The binder covered a surface of the excisionase from transposon Tn916 that ran from the acidic end of a helix, through the following loop, to a neighboring strand with basic and hydrophobic side chains. All structures and effects described here came from computation, not from experiment.

Target sequence: MMQEKNIPFWEKYTLTVSEACAYFHIGDKKFRQILEDYPDADFLLMNGKRIMIKRKRFEQFLDRAEMI

Starting nanobody, numbered sequentially rather than by an antibody scheme: QGQLVESGGGLVQPGGSLRLSCADAGDLIGLYPTAWYRQAPGKERELVARILSSGGAEYADFVKGRFTISRDNAKSTLYLQMNSLKPEDTAMYYCARVQVDSDGTLNTYWGQGTRVTVSA

Co-folded model of the target and the binder:
């Protein structure tokens, strides 16, 4: 069985919440507040109840945001 | 985990007003973002208004200034003041509280709903 490969964050289509916090330089508490404020946003991908972040969509959200 | 219970729905004439309430037995209204949604028969549930973690309010475009969301953190109660009601506002109205825990799990807590009927 092959070992799981490490894909750099900038090459991943989706990120876990932890990966997104690291990649986007946003603290965990602040990031969770963004997700709680916008549970219907296009950058969310739900794996059951667990959140994955569509990296490029969240980049677009941040490009339009003035404050977080 | 608290239970959310809506009240204040009913039958009103067009142009009338209603005030919806949502009580949270768990006292979490002031700690997390909250919202009102509605669902008419045969339609998908849609956002009406939300209170963000910042305390700011956002409204769906169809509200057009007719509704006001507010909360009383001491009573752990969310409100929706609905004025100038129209027949198209007829729906079940639900309150919701949204929490994301530290492991990235999204939890949305819904009430049972309260029915609003605006007769033509």
């Amino acid at each position: 069985m092959m070992q799981e490969k490490n894909i750099p964050f900038w090459e991943k289509y989706t990120l876990t919440v932890s990966e997104a916090c690291a990649y986007f330089h946003i603290g965990d508490k602040k990031f969770r507040q963004i997700l709680e404020d916008y549970p219907d946003a296009d950058f969310l991908l739900m794996n059951g109840k667990r959140i994955m972040i569509k990296r490029k969509r969240f980049e677009q959200f941040l490009d339009r945001a003035e404050m977080i | 985990q608290g239970q959310l219970v809506e009240s204040g729905g009913g039958l009103v004439q067009p142009g009338g007003s209603l005030r919806l309430s949502c009580a949270d037995a768990g006292d979490l209204i002031g700690l997390y973002p909250t919202a009102w949604y509605r669902q008419a028969p045969g339609k998908e549930r849609e956002l009406v208004a939300r209170i963000l973690s910042s305390g700011g309010a956002e409204y769906a475009d169809f509200v057009k200034g007719r509704f006001t969301i507010s909360r009383d953190n001491a009573k752990s109660t969310l409100y929706l003041q609905m004025n100038s009601l129209k027949p198209e506002d007829t729906a079940m109205y639900y309150c919701a509280r949204v929490q994301v825990d530290s492991d990235g799990t999204l939890n949305t807590y819904w009430g049972q709903g309260t029915r609003v009927t605006v007769s033509a």

The binder's CDR1 and CDR2 loops faced the target's acidic Glu36, Asp37 and Asp40. CDR3 covered target Leu35, Pro39, Met46 and Ile51 and made backbone hydrogen bonds along target Lys49 to Ile51.

With glutamate in place of Pro33, glutamine in place of Ser102 and tyrosine in place of Asp103, the nanobody's predicted binding was far worse. The proline had rested against target Glu36 and Asp37, where a new carboxylate may have been repelled. The mutant could not be placed reliably on the target, so the cause stayed uncertain.

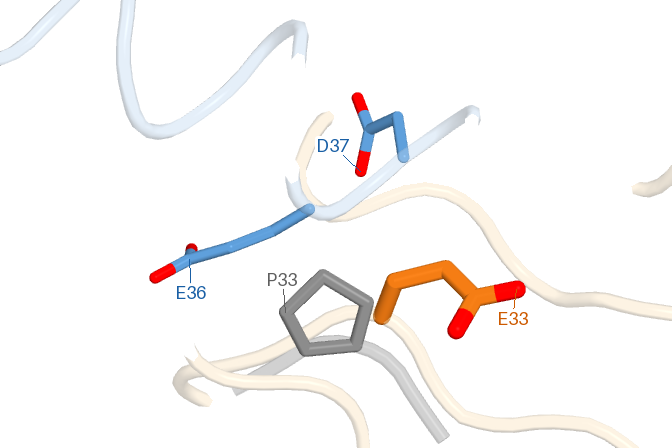
Glutamate (new side chain, orange) in place of Pro33 (old side chain, gray), with target Glu36 and Asp37 (blue). Here and below, any dashes link polar atoms that lie close in one sampled model; a bond that most other predictions lack is treated as absent in the text.

For this binder, asparagine in place of both Pro33 and Ser53, with tryptophan in place of Thr105, hindered modelled binding. Both asparagines hydrogen-bonded to target Glu36 and Asp37, and the tryptophan reached target Arg50 as well as Lys49. The added polar bonds may not have repaid the cost of shedding water.

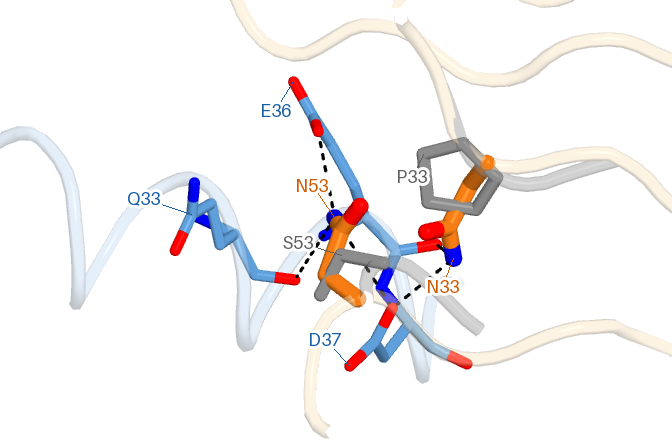
Asparagine in place of Ser53 and Pro33, with target Gln33, Glu36 and Asp37.

Put simply, isoleucine in place of Val100 was predicted to leave the binder sticking about as before. It kept valine's packing against target Arg32, Leu35 and Glu36 but missed Ile51. CDR3 also lost backbone bonds to target Arg50 and Ile51, at no evident cost.

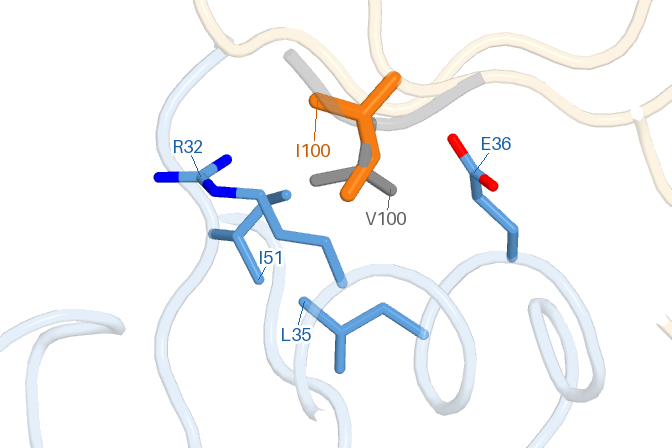
Isoleucine in place of Val100, with target Arg32, Leu35, Glu36 and Ile51.

With threonine in place of Ala57, computed engagement likely remained steady. Neither residue made lasting contact with the target, and the starting nanobody remained the working design.

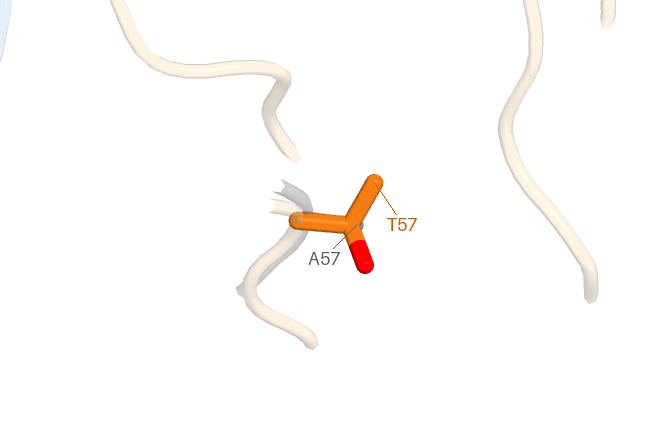
Threonine in place of Ala57, with no target residue near enough to draw.

With histidine in place of Tyr32, tryptophan in place of Ser53 and tyrosine in place of Asn107, predicted binding was better. The tryptophan gave up serine's side-chain bond to target Asp37 but spread across Gln33, Glu36 and Asp37, hydrogen-bonding to Glu36. The histidine only grazed the target, and the new tyrosine had no stable partner. The broad indole was thus the plausible contributor, though it was not tested alone. All three mutations entered the working design.

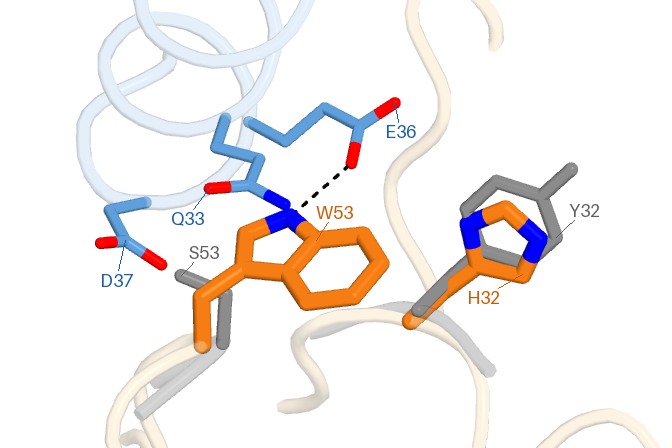
Tryptophan in place of Ser53 and histidine in place of Tyr32, with target Gln33, Glu36 and Asp37.

Glutamate in place of Thr105 was binding-neutral in the model and was not kept. Like threonine, it lay against target Lys49, and it formed no salt bridge despite its basic neighbors.

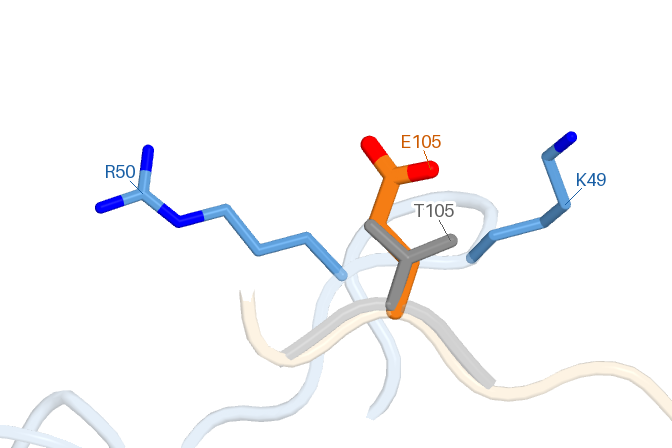
Glutamate in place of Thr105, with target Lys49 and Arg50.

Serine in place of Trp53, threonine in place of Val98 and leucine in place of Val100 were predicted to make the binder stick less tightly. Threonine preserved the contacts with target Glu36 and Pro39, but serine covered less of the helix and leucine missed target Ile51. Backbone pairing with target Lys49 and Ile51 also disappeared, so either loop could have been responsible.

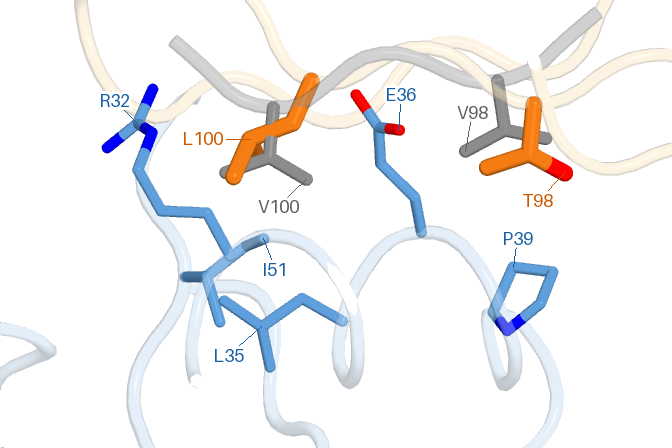
Leucine in place of Val100 and threonine in place of Val98, with target Arg32, Leu35, Glu36, Pro39 and Ile51.

With arginine in place of Trp53, computed engagement likely faded sharply. Although the patch was acidic, the arginine ended up near target Lys30 and lost the ring's packing on Glu36 and Asp37. Other CDR2 residues let go of target Tyr38. Charge repulsion and lost coverage probably both mattered.

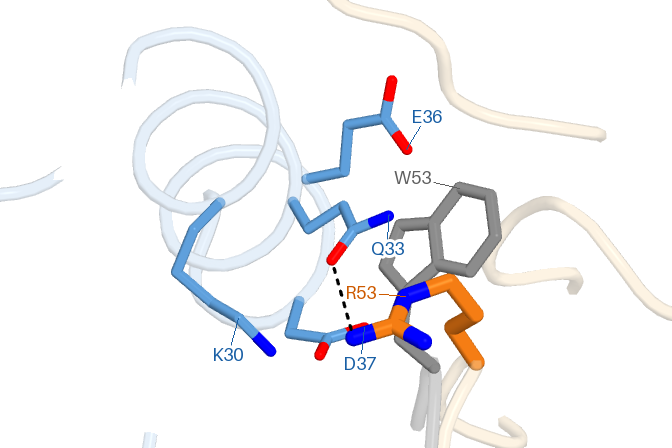
Arginine in place of Trp53, with target Lys30, Gln33, Glu36 and Asp37.

With aspartate in place of Thr105, predicted binding was better. It retained the contact with target Lys49 and added packing and a salt bridge with target Arg50, while binder Tyr107 settled against that lysine. Since glutamate had made no such bridge, the shorter side chain apparently positioned the charge better. This mutation joined the working design.

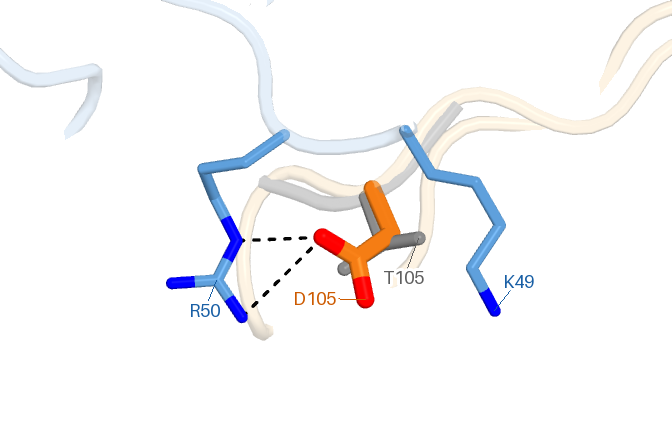
Aspartate in place of Thr105, with target Lys49 and Arg50.

For this binder, aspartate in place of Gly104 hindered modelled binding. It kept the backbone bond to target Ile51, touched target Val17 and formed a salt bridge with target Arg32, so the contacts did not explain the decline. The loop may have needed glycine's conformational freedom.

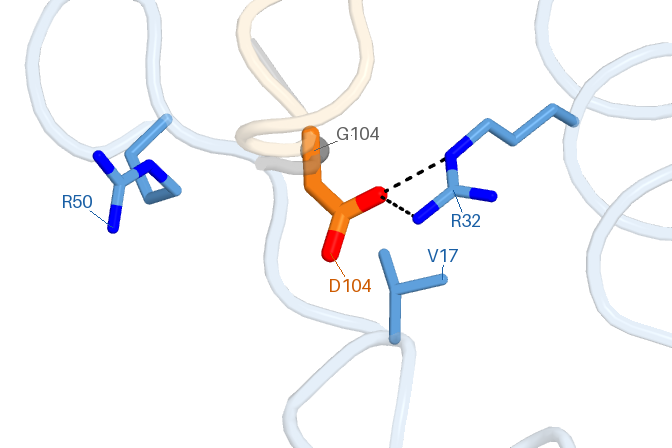
Aspartate in place of Gly104, with target Val17, Arg32 and Arg50.

Histidine in place of Pro33 was expected to make the binder stick less tightly. It still lay against target Glu36 and Asp37 and added a bond to the Glu36 backbone, but binder Leu106 lost target Met46. Proline's compact, rigid ring may have been worth more than an extra hydrogen bond.

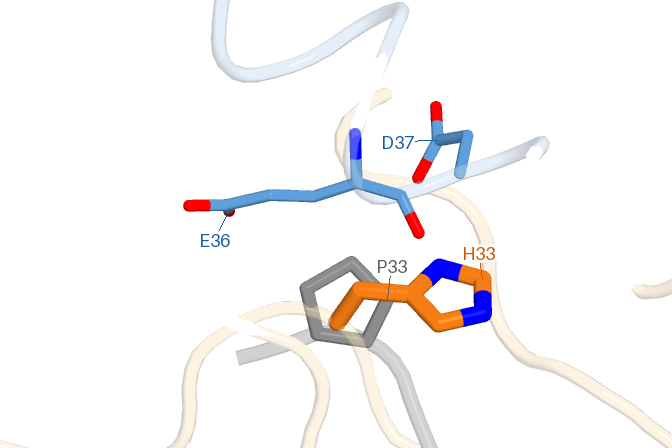
Histidine in place of Pro33, with target Glu36 and Asp37.

With leucine in place of Glu58 and tyrosine in place of both Ser102 and Asp103, computed engagement likely held steady. Leucine still touched target Tyr38, without glutamate's hydrogen bond. Binder position 102 remained marginal, and position 103 bonded to target Arg50 through its backbone as before. The mutant was not carried forward.

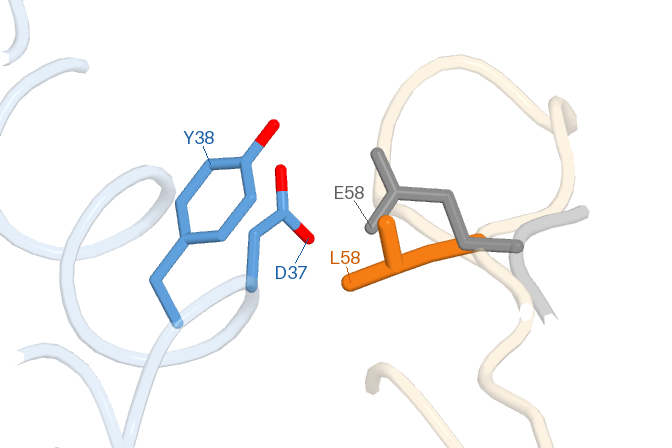
Leucine in place of Glu58, with target Asp37 and Tyr38.

With tyrosine in place of the binder's Arg50, predicted binding was far worse. Arginine had formed a salt bridge with target Asp40 and a bond to the backbone of target Asp37. Tyrosine instead bonded to the target's Glu36 backbone and leaned on Asp37 and Pro39, while binder Trp53 lost its hold on Glu36. A neutral ring apparently could not replace the charge pair.

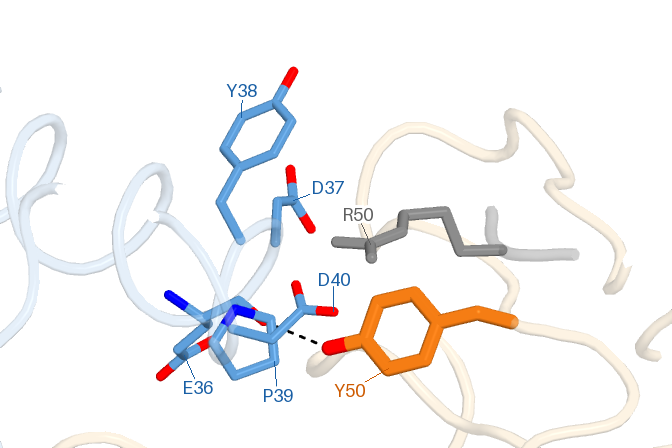
Tyrosine in place of binder Arg50, with target Glu36 through Asp40.

Arginine in place of Val100 greatly hindered modelled binding. Valine had nestled among target Arg32, Leu35, Glu36 and Ile51, whereas arginine packed against only Glu36 and brought its positive charge close to Arg32. CDR3 also lost backbone bonds to the strand. Both length and charge seemed ill suited to this partly hydrophobic spot.

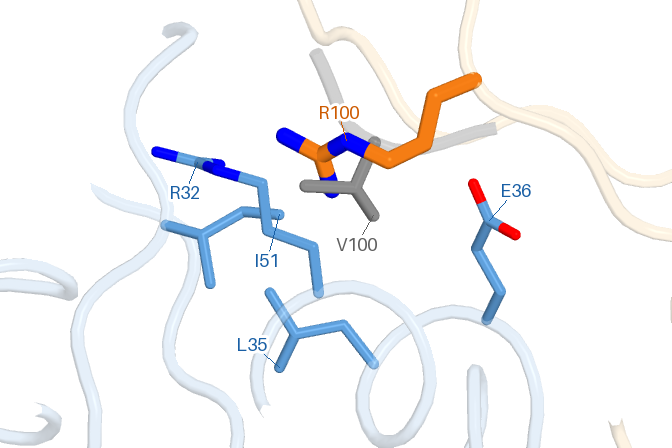
Arginine in place of Val100, with target Arg32, Leu35, Glu36 and Ile51.

Isoleucine in place of Trp53, arginine in place of Gly56 and leucine in place of Val100 were predicted to make the binder stick much less tightly. Isoleucine lost target Glu36, and arginine merely brushed target Tyr38 and Met67. Leucine again missed target Ile51, and backbone bonds to the strand were lost. Each mutation's share could not be separated.

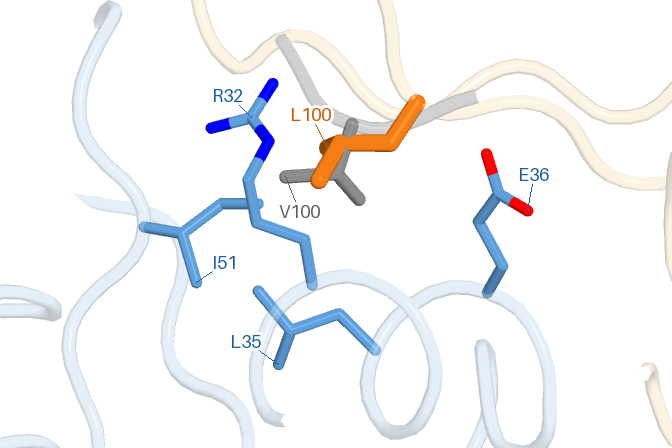
Leucine in place of Val100, with target Arg32, Leu35, Glu36 and Ile51.

With serine in place of Trp53, proline in place of Val100 and arginine in place of Asp101, computed engagement likely fell steeply. No dependable binding arrangement emerged. Plausible causes included removing the indole, losing a backbone hydrogen-bond donor to proline, and putting positive charge where aspartate had grazed target Arg32.

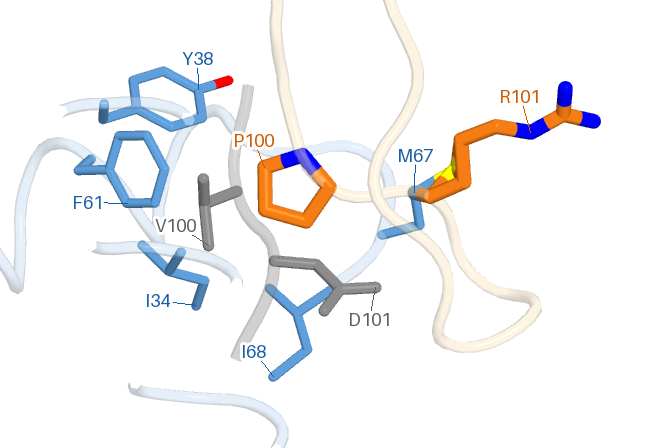
Proline in place of Val100 and arginine in place of Asp101, with the old binder laid onto the new pose near target Ile34, Tyr38, Phe61, Met67 and Ile68.

With valine in place of Glu58, glutamine in place of Val100 and methionine in place of Leu106, predicted binding was far worse. The new valine did not reach target Tyr38. Glutamine traded packing on target Leu35 and Ile51 for bonds to Arg32, while methionine gained target Leu35 but lost Met46 and the backbone pairing with Lys49. A poorer hydrophobic fit of CDR3 was a reasonable, but unisolated, explanation.

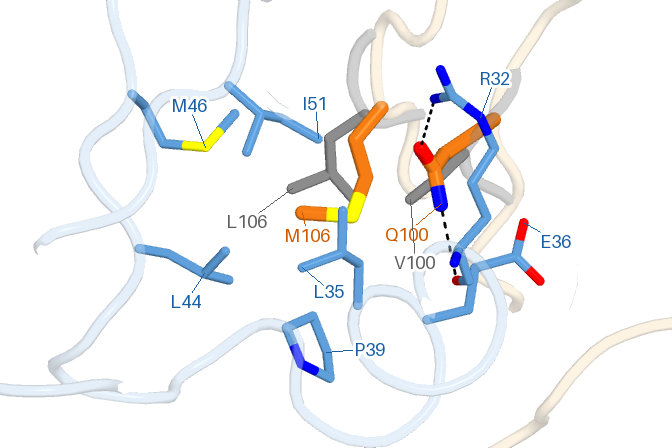
Glutamine in place of Val100 and methionine in place of Leu106, with target Arg32, Leu35, Pro39, Met46 and Ile51.

For this binder, tyrosine in place of Trp53 was binding-neutral in the model. It lost target Glu36 yet still covered Gln33 and Asp37, suggesting that an aromatic face mattered more than the indole's hydrogen bond. Tryptophan stayed in the working design.

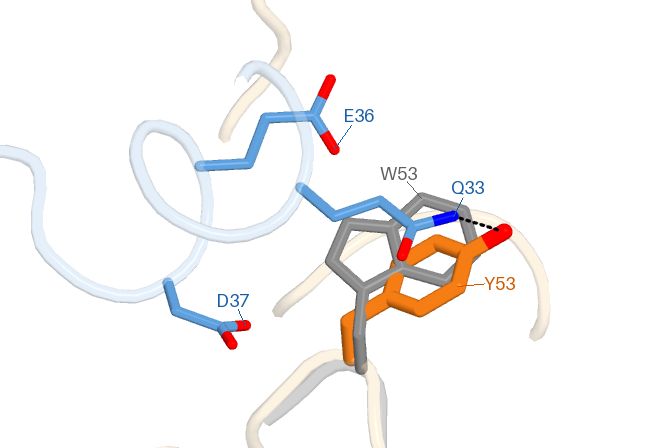
Tyrosine in place of Trp53, with target Gln33, Glu36 and Asp37.

Put simply, glutamine in place of Tyr107 was predicted to make the binder stick far less tightly. In the working design, the tyrosine by now lay against target Lys49 and hydrogen-bonded to it. Glutamine did neither, and other CDR3 contacts with target Arg50 and Ile51 fell away, so the ring may have braced the loop.

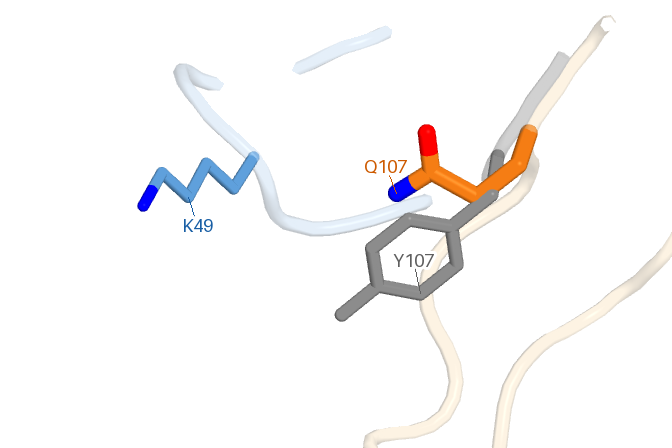
Glutamine in place of Tyr107, with target Lys49.

The best design overall carried histidine in place of Tyr32, tryptophan in place of Ser53, aspartate in place of Thr105 and tyrosine in place of Asn107. It was predicted to bind better than the starting nanobody, with a confidently modelled interface.

Final sequence: QGQLVESGGGLVQPGGSLRLSCADAGDLIGLHPTAWYRQAPGKERELVARILWSGGAEYADFVKGRFTISRDNAKSTLYLQMNSLKPEDTAMYYCARVQVDSDGDLYTYWGQGTRVTVSA

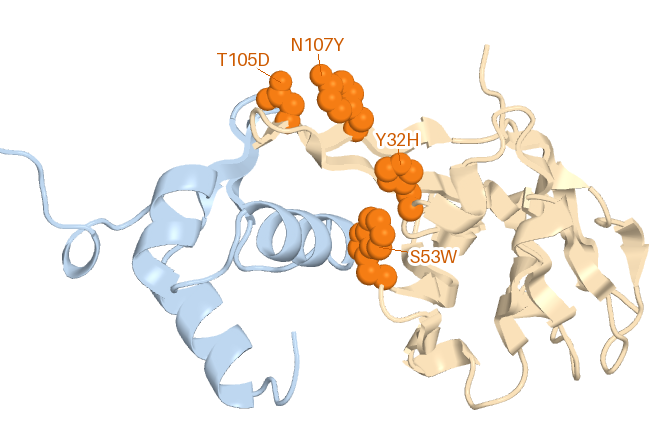
The whole final complex, with the target pale blue, the binder pale orange and the side chains that differ from the start as orange spheres.

On the target's acidic side, the predictions favored a binder with arginine at position 50 to pair with target Asp40, tryptophan or tyrosine at 53 to cover the helix, and proline at 33. In CDR3, they favored valine or isoleucine at 100, glycine at 104, a short aspartate at 105 to meet target Arg50, and tyrosine at 107 against target Lys49. Binder Leu106 supplied hydrophobic packing and backbone pairing, though it was never varied alone, while binder positions 57, 58, 102 and 103 tolerated some change. The predictions disfavored arginine at binder positions 53 and 100, near target Lys30 and Arg32, and did not reward trading the binder's Pro33 or Gly104 for extra polar contacts.